A nanobody against a darcynin family protein

The nanobody covers a largely helical, charged face of a darcynin family protein from Burkholderiales, together with the flanking loops and some hydrophobic side chains from nearby strands.

Target: MHRDNVNRLQRPAAPVPPPRPYTVFMLLQAQPDWQALPREQREALCDDALMQVYNRFAAVRLRWHDASAFHGRCTDVLVWETTDLPEYHEAVATLRRHAFLDRQHFALLDVITTIPDGWREYAWETGMGDLSAVPQPA

Starting nanobody: QVKLEESGGGLVQAGGSLRLSCAASGSISSSYVIGWFRQAPGKEREFVADITLEYGSTYYADSVKGRFTIYRDNYKNTVYLQMNSLKPEDTAVYYCNADNLDTFEDYWGQGTQVTVSS

Nothing here was made or assayed, so every structure and every effect on binding is a prediction. Numbering is sequential along each chain and follows no antibody scheme. Each candidate is built from, and compared with, the working design, the best so far. Edits are always in the binder.

The first candidate combines Tyr59→Glu and Leu101→Gln. Tyr59, in CDR2, rests against target Arg56 and Arg97, and Leu101, in CDR3, covers target His89, Val92 and Ala93. Predicted affinity falls. Glu59 forms a salt bridge with Arg56 and Gln101 hydrogen-bonds to the Ala93 backbone, but these links may not repay the lost hydrophobic cover.

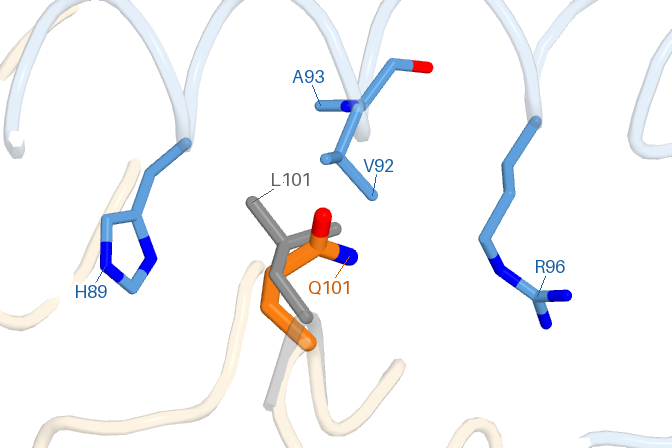
Leu101→Gln beside target His89, Val92, Ala93 and Arg96, with the old side chain gray, the new one orange and the target blue. Here and below, any dashes link polar atoms that lie close in one sampled model; the text follows the consensus of the predictions, so the two can differ.

Asp50→Tyr replaces a CDR2 acid that pairs with target Arg97. The candidate ranks lower. The ring lies against target Ala93 and Arg97 but offers no countercharge, which probably matters even though binder Asp99 now reaches that arginine.

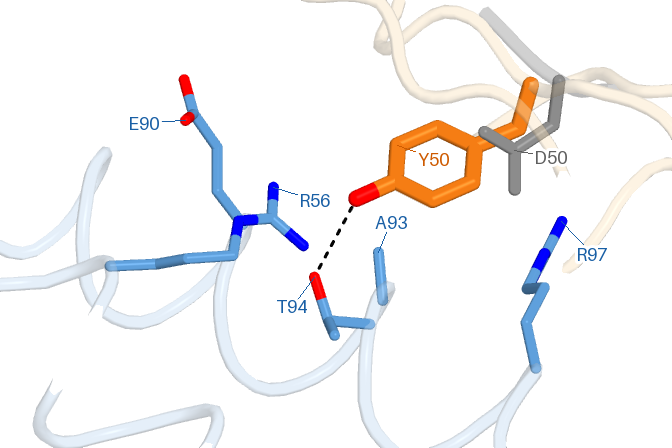
Asp50→Tyr with target Glu90, Ala93 and Arg97.

Val33→Phe comes with Phe104→Trp. Val33, in CDR1, only grazes target Ala93, while Phe104, in CDR3, sits among target Met26, Val92, Arg96, Leu101 and Leu108. Predicted affinity rises, and this becomes the working design. Phe33 settles against Ala93. Trp104 gives up Val92 but reaches target Leu28 and Phe106, and its backbone hydrogen-bonds to target Arg103. Fuller occupation of this hydrophobic pocket is a plausible cause, though either edit could contribute.

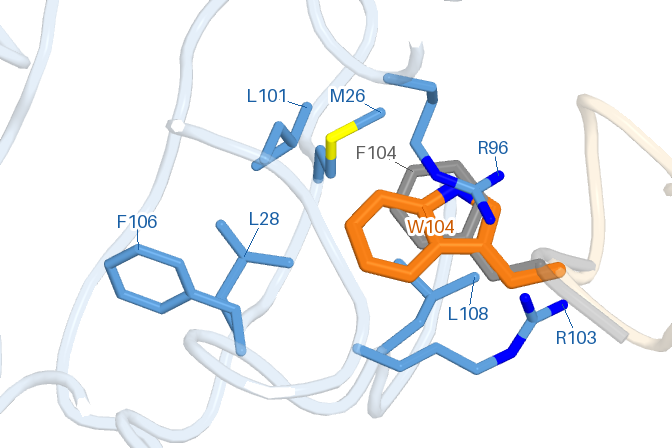
Phe104→Trp amid target Met26, Leu28, Arg96, Leu101, Arg103, Phe106 and Leu108.

Ser57→Leu alters a CDR2 serine that hydrogen-bonds to target Glu90 and, through the backbone, to Arg97. This ranks far lower. The complex cannot be modelled reliably, but a bulky group with no hydroxyl seems ill suited to so polar a spot.

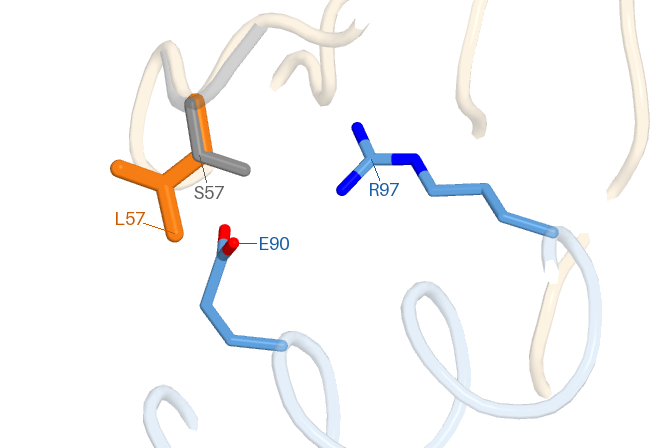
Ser57→Leu, overlaid on the earlier pose, with target Glu90 and Arg97.

Ser31→His and Ile51→Asp change CDR1 and CDR2 residues that just brush target His89 and Arg97, respectively. Predicted affinity drops. His31 leans on His89, Asp51 holds no lasting contact, and binder Glu54 loses its hydrogen bond to His89. Position 51 usually faces a nanobody's core, so a charge there may unsettle the loop.

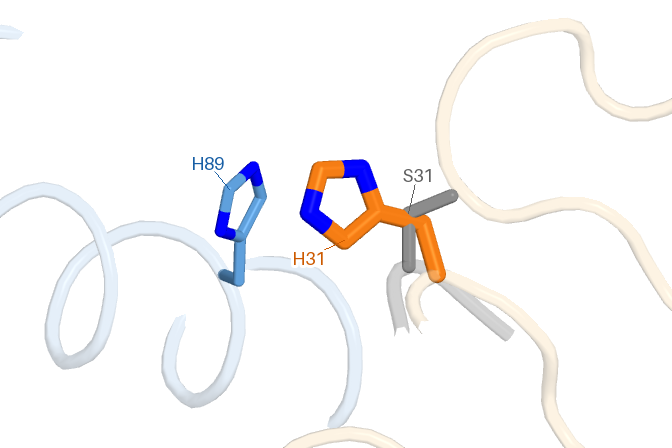
Ser31→His next to target His89.

Thr52→Val swaps a hydroxyl for a methyl in CDR2, where the threonine touches and hydrogen-bonds to target Glu90. Predicted affinity falls sharply. Valine hardly meets Glu90 or Arg97, and since the two side chains are nearly the same shape, the missing hydrogen bond is the likely cause.

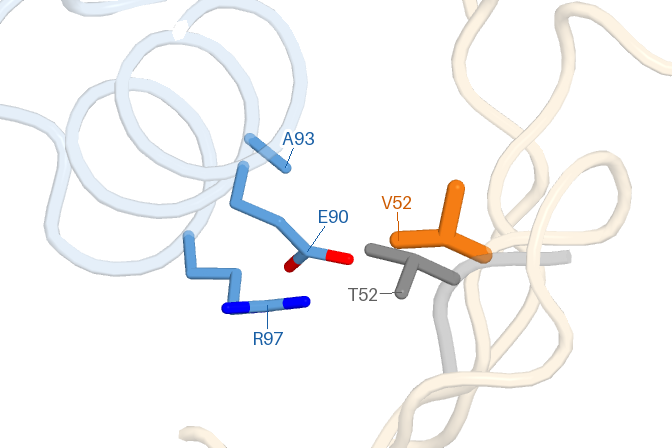
Thr52→Val with target Glu90, Ala93 and Arg97.

Asp50→Glu lengthens the partner of target Arg97, while Leu101→Tyr enlarges the residue over target His89, Val92 and Ala93. The pair ranks much lower. Glu50 keeps the salt bridge but comes close to the like-charged target Glu90, and Tyr101 retains only His89. The binder shifts, and its Thr52 and Ser57 lose their bonds to Glu90. Repulsion, bulk or both could be responsible.

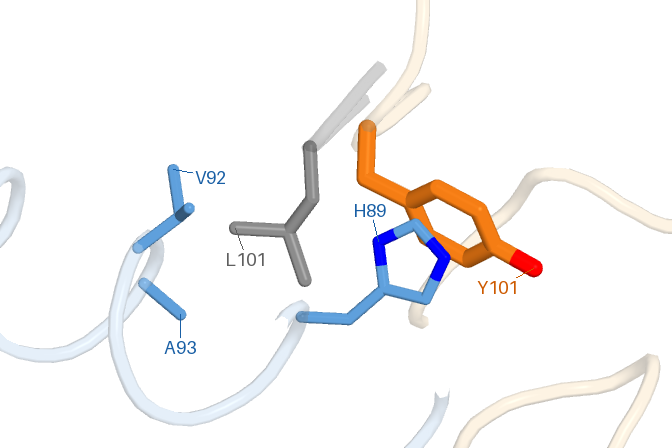
Leu101→Tyr against target His89, Val92 and Ala93.

In CDR1, Ser31→Gln and Phe33→Asn replace a faint contact with target His89 and a firmer one with Ala93. The result ranks lower. Neither amide engages the target well, and the pose moves, breaking hydrogen bonds from binder Glu54, Ser57 and Trp104. That rearrangement may cost more than the ring's own contact.

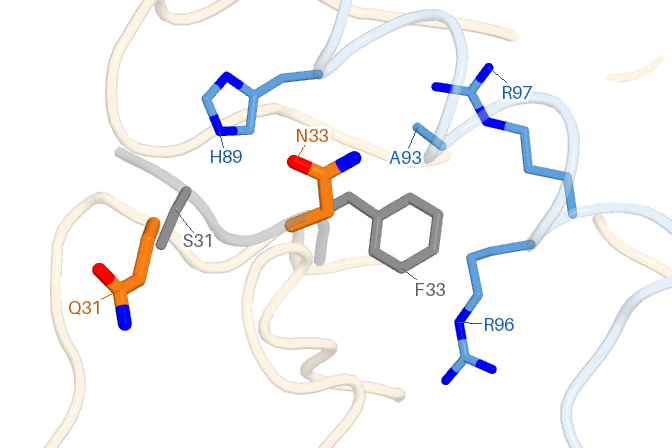
Phe33→Asn and Ser31→Gln with target His89, Ala93, Arg96 and Arg97.

Trp104→Tyr changes the ring in the pocket, and Glu105→Asp shortens a neighbor that skims target Arg103. Predicted affinity falls a long way, and no trustworthy pose emerges. The pocket may dislike tyrosine's hydroxyl, since it accepts both phenylalanine and tryptophan, but an effect of Asp105 cannot be excluded.

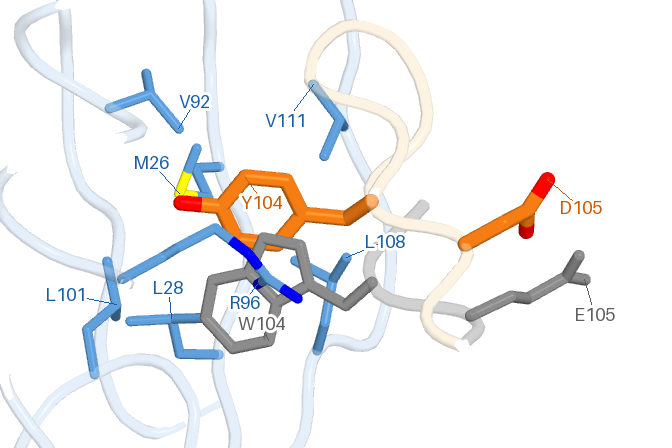
Trp104→Tyr and Glu105→Asp with target Met26, Leu28, Val92, Arg96, Leu101, Leu108 and Val111.

Asp102→Glu extends a CDR3 side chain that lies against target His89 and hydrogen-bonds to it. The candidate ranks far lower. Glutamate leaves the histidine and only grazes target Leu108 and Val111, suggesting that reach matters here as well as charge.

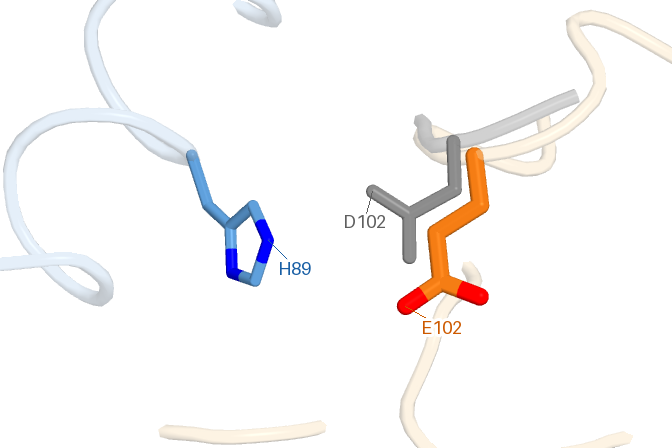
Asp102→Glu near target His89.

Asp99→Glu is paired with Leu101→Ser. In CDR3, Asp99 bridges target Arg96 and Arg103, while Leu101 covers target His89, Val92 and Ala93. Predicted affinity declines. Glu99 holds only Arg96, and Ser101 bonds to the His89 backbone but lets go of Ala93. Either loss could explain the result.

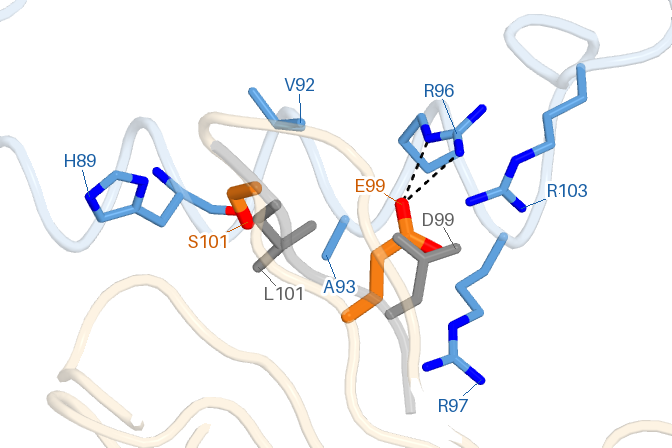
Leu101→Ser and Asp99→Glu with target His89, Val92, Ala93, Arg96, Arg97 and Arg103.

Next are Glu54→Val and Thr103→Leu. Glu54, in CDR2, touches target Pro86 and hydrogen-bonds to His89, and Thr103, in CDR3, sits at the fringe of target Leu108. Together they rank much lower. Val54 loses its hold on the target and Leu103 remains marginal. These contacts alone do not account for so large a drop.

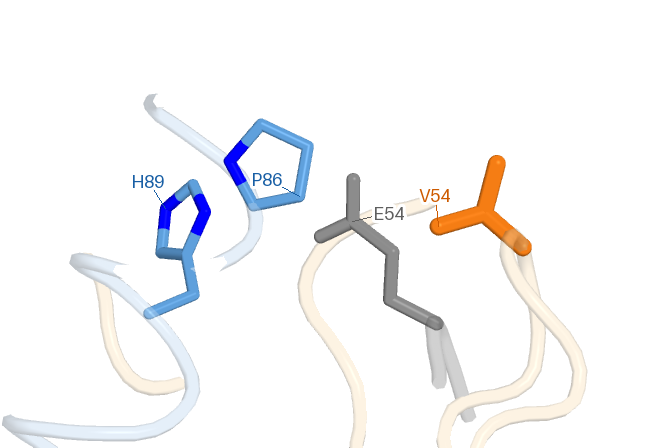
Glu54→Val with target Pro86 and His89.

Tyr55→Arg replaces a CDR2 ring lying against target Pro86 and Glu90. Predicted affinity rises, and the edit enters the working design. Arginine keeps those contacts and adds salt bridges to target Asp84 and Glu87, so its long, positive side chain appears to complement this acidic corner.

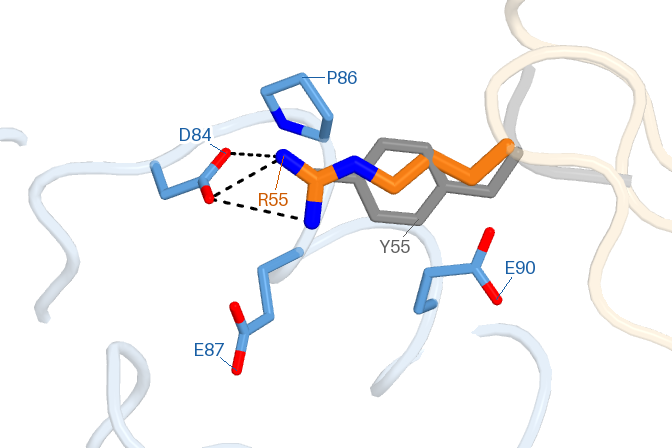
Tyr55→Arg among target Asp84, Pro86, Glu87 and Glu90.

Phe33→Ala removes the ring beside target Ala93, and Gly56→Asp adds a side chain at a CDR2 position that stays off the target. Predicted affinity is about unchanged, and the working design stands. Neither new residue engages the target, and the pose shifts, separating binder Thr52 from target Glu90 while framework Phe47 meets target Arg97. New contacts may offset the losses, and Phe33 looks dispensable in this setting.

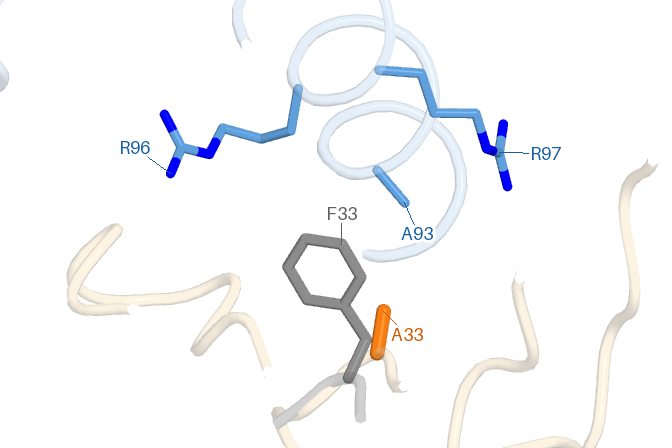
Phe33→Ala with target Ala93, Arg96 and Arg97.

Arg55→Asn puts a short, neutral residue in place of the partner of target Asp84 and Glu87. This ranks far lower. Asparagine makes no lasting contact, and binder Thr52 also parts from target Glu90. It probably lacks both arginine's charge and the reach that arginine and tyrosine share.

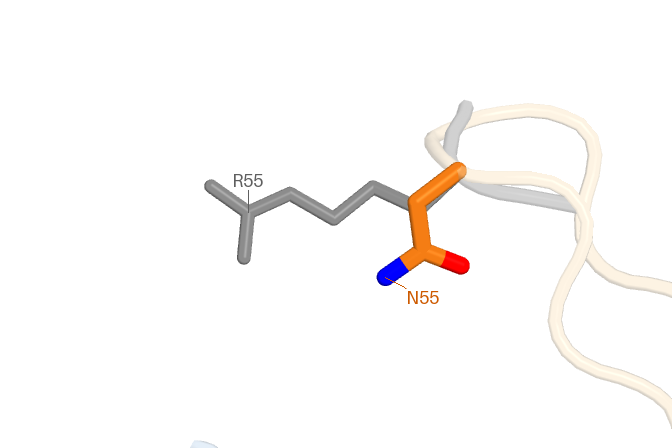
Arg55→Asn, with the earlier binder overlaid on the new pose.

Ser29→Asp changes a CDR1 residue clear of the target, and Glu54→Ala trims the one touching target Pro86 and His89. The candidate ranks higher, and both edits are kept. Asp29 stays out of contact. Ala54 still meets Pro86, so the old bond to His89 is apparently expendable. Binder Ser31 now touches His89, and Arg55 and Ser57 gain hydrogen bonds to target Glu90 and Arg97, respectively. Removing an acid beside an acidic patch may help, but the valine candidate removed it too, so size or the accompanying edits probably matter.

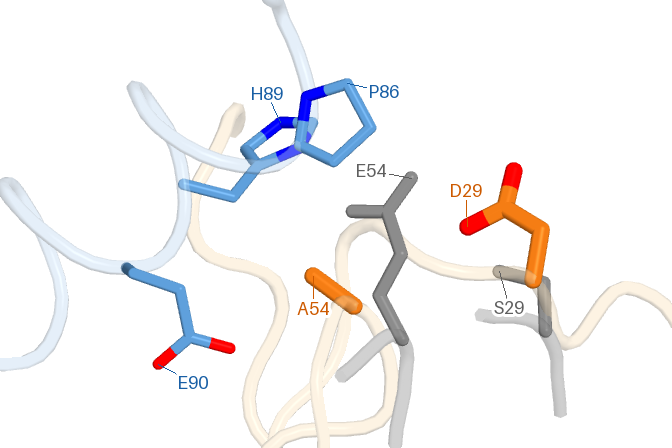
Glu54→Ala and Ser29→Asp with target Pro86, His89 and Glu90.

That candidate is the best overall, carrying Ser29→Asp, Val33→Phe, Glu54→Ala, Tyr55→Arg and Phe104→Trp. It ranks far above the start, and its interface is predicted with confidence.

Final nanobody: QVKLEESGGGLVQAGGSLRLSCAASGSIDSSYFIGWFRQAPGKEREFVADITLARGSTYYADSVKGRFTIYRDNYKNTVYLQMNSLKPEDTAVYYCNADNLDTWEDYWGQGTQVTVSS

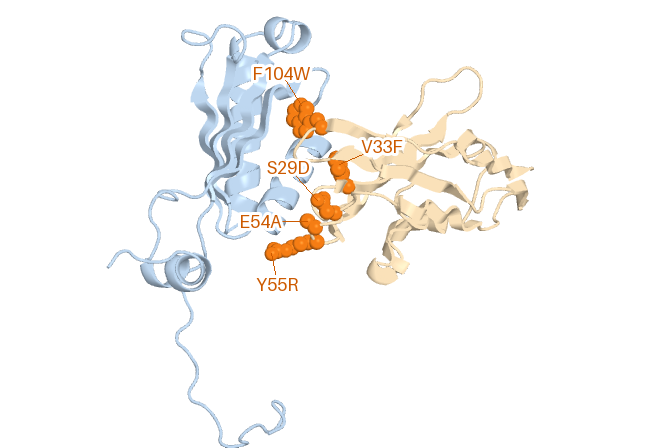
The final complex, target pale blue and binder pale orange, with side chains that differ from the start as orange spheres.

Against this target, the predictions favor a binder that matches each charged patch at the right distance. In CDR2, that means arginine at 55 for target Asp84 and Glu87, small hydroxyl residues at 52 and 57 for target Glu90, and aspartate at 50 for target Arg97. In CDR3, it means aspartate at 102 for target His89, with Asp99 and Asp106 facing the target's Arg96 and Arg103 patch. On evidence from paired edits, they also favor tryptophan at 104 in the hydrophobic pocket, leucine at 101 over the helix and alanine at 54 beside target Pro86.

The changes to avoid are hydrophobic replacements at 52 or 57, a short neutral residue at 55, an aromatic ring at 50 and a longer acid at 102. Glutamate at 50 or 99 and tyrosine at 104 also look unfavorable, though none was tried alone.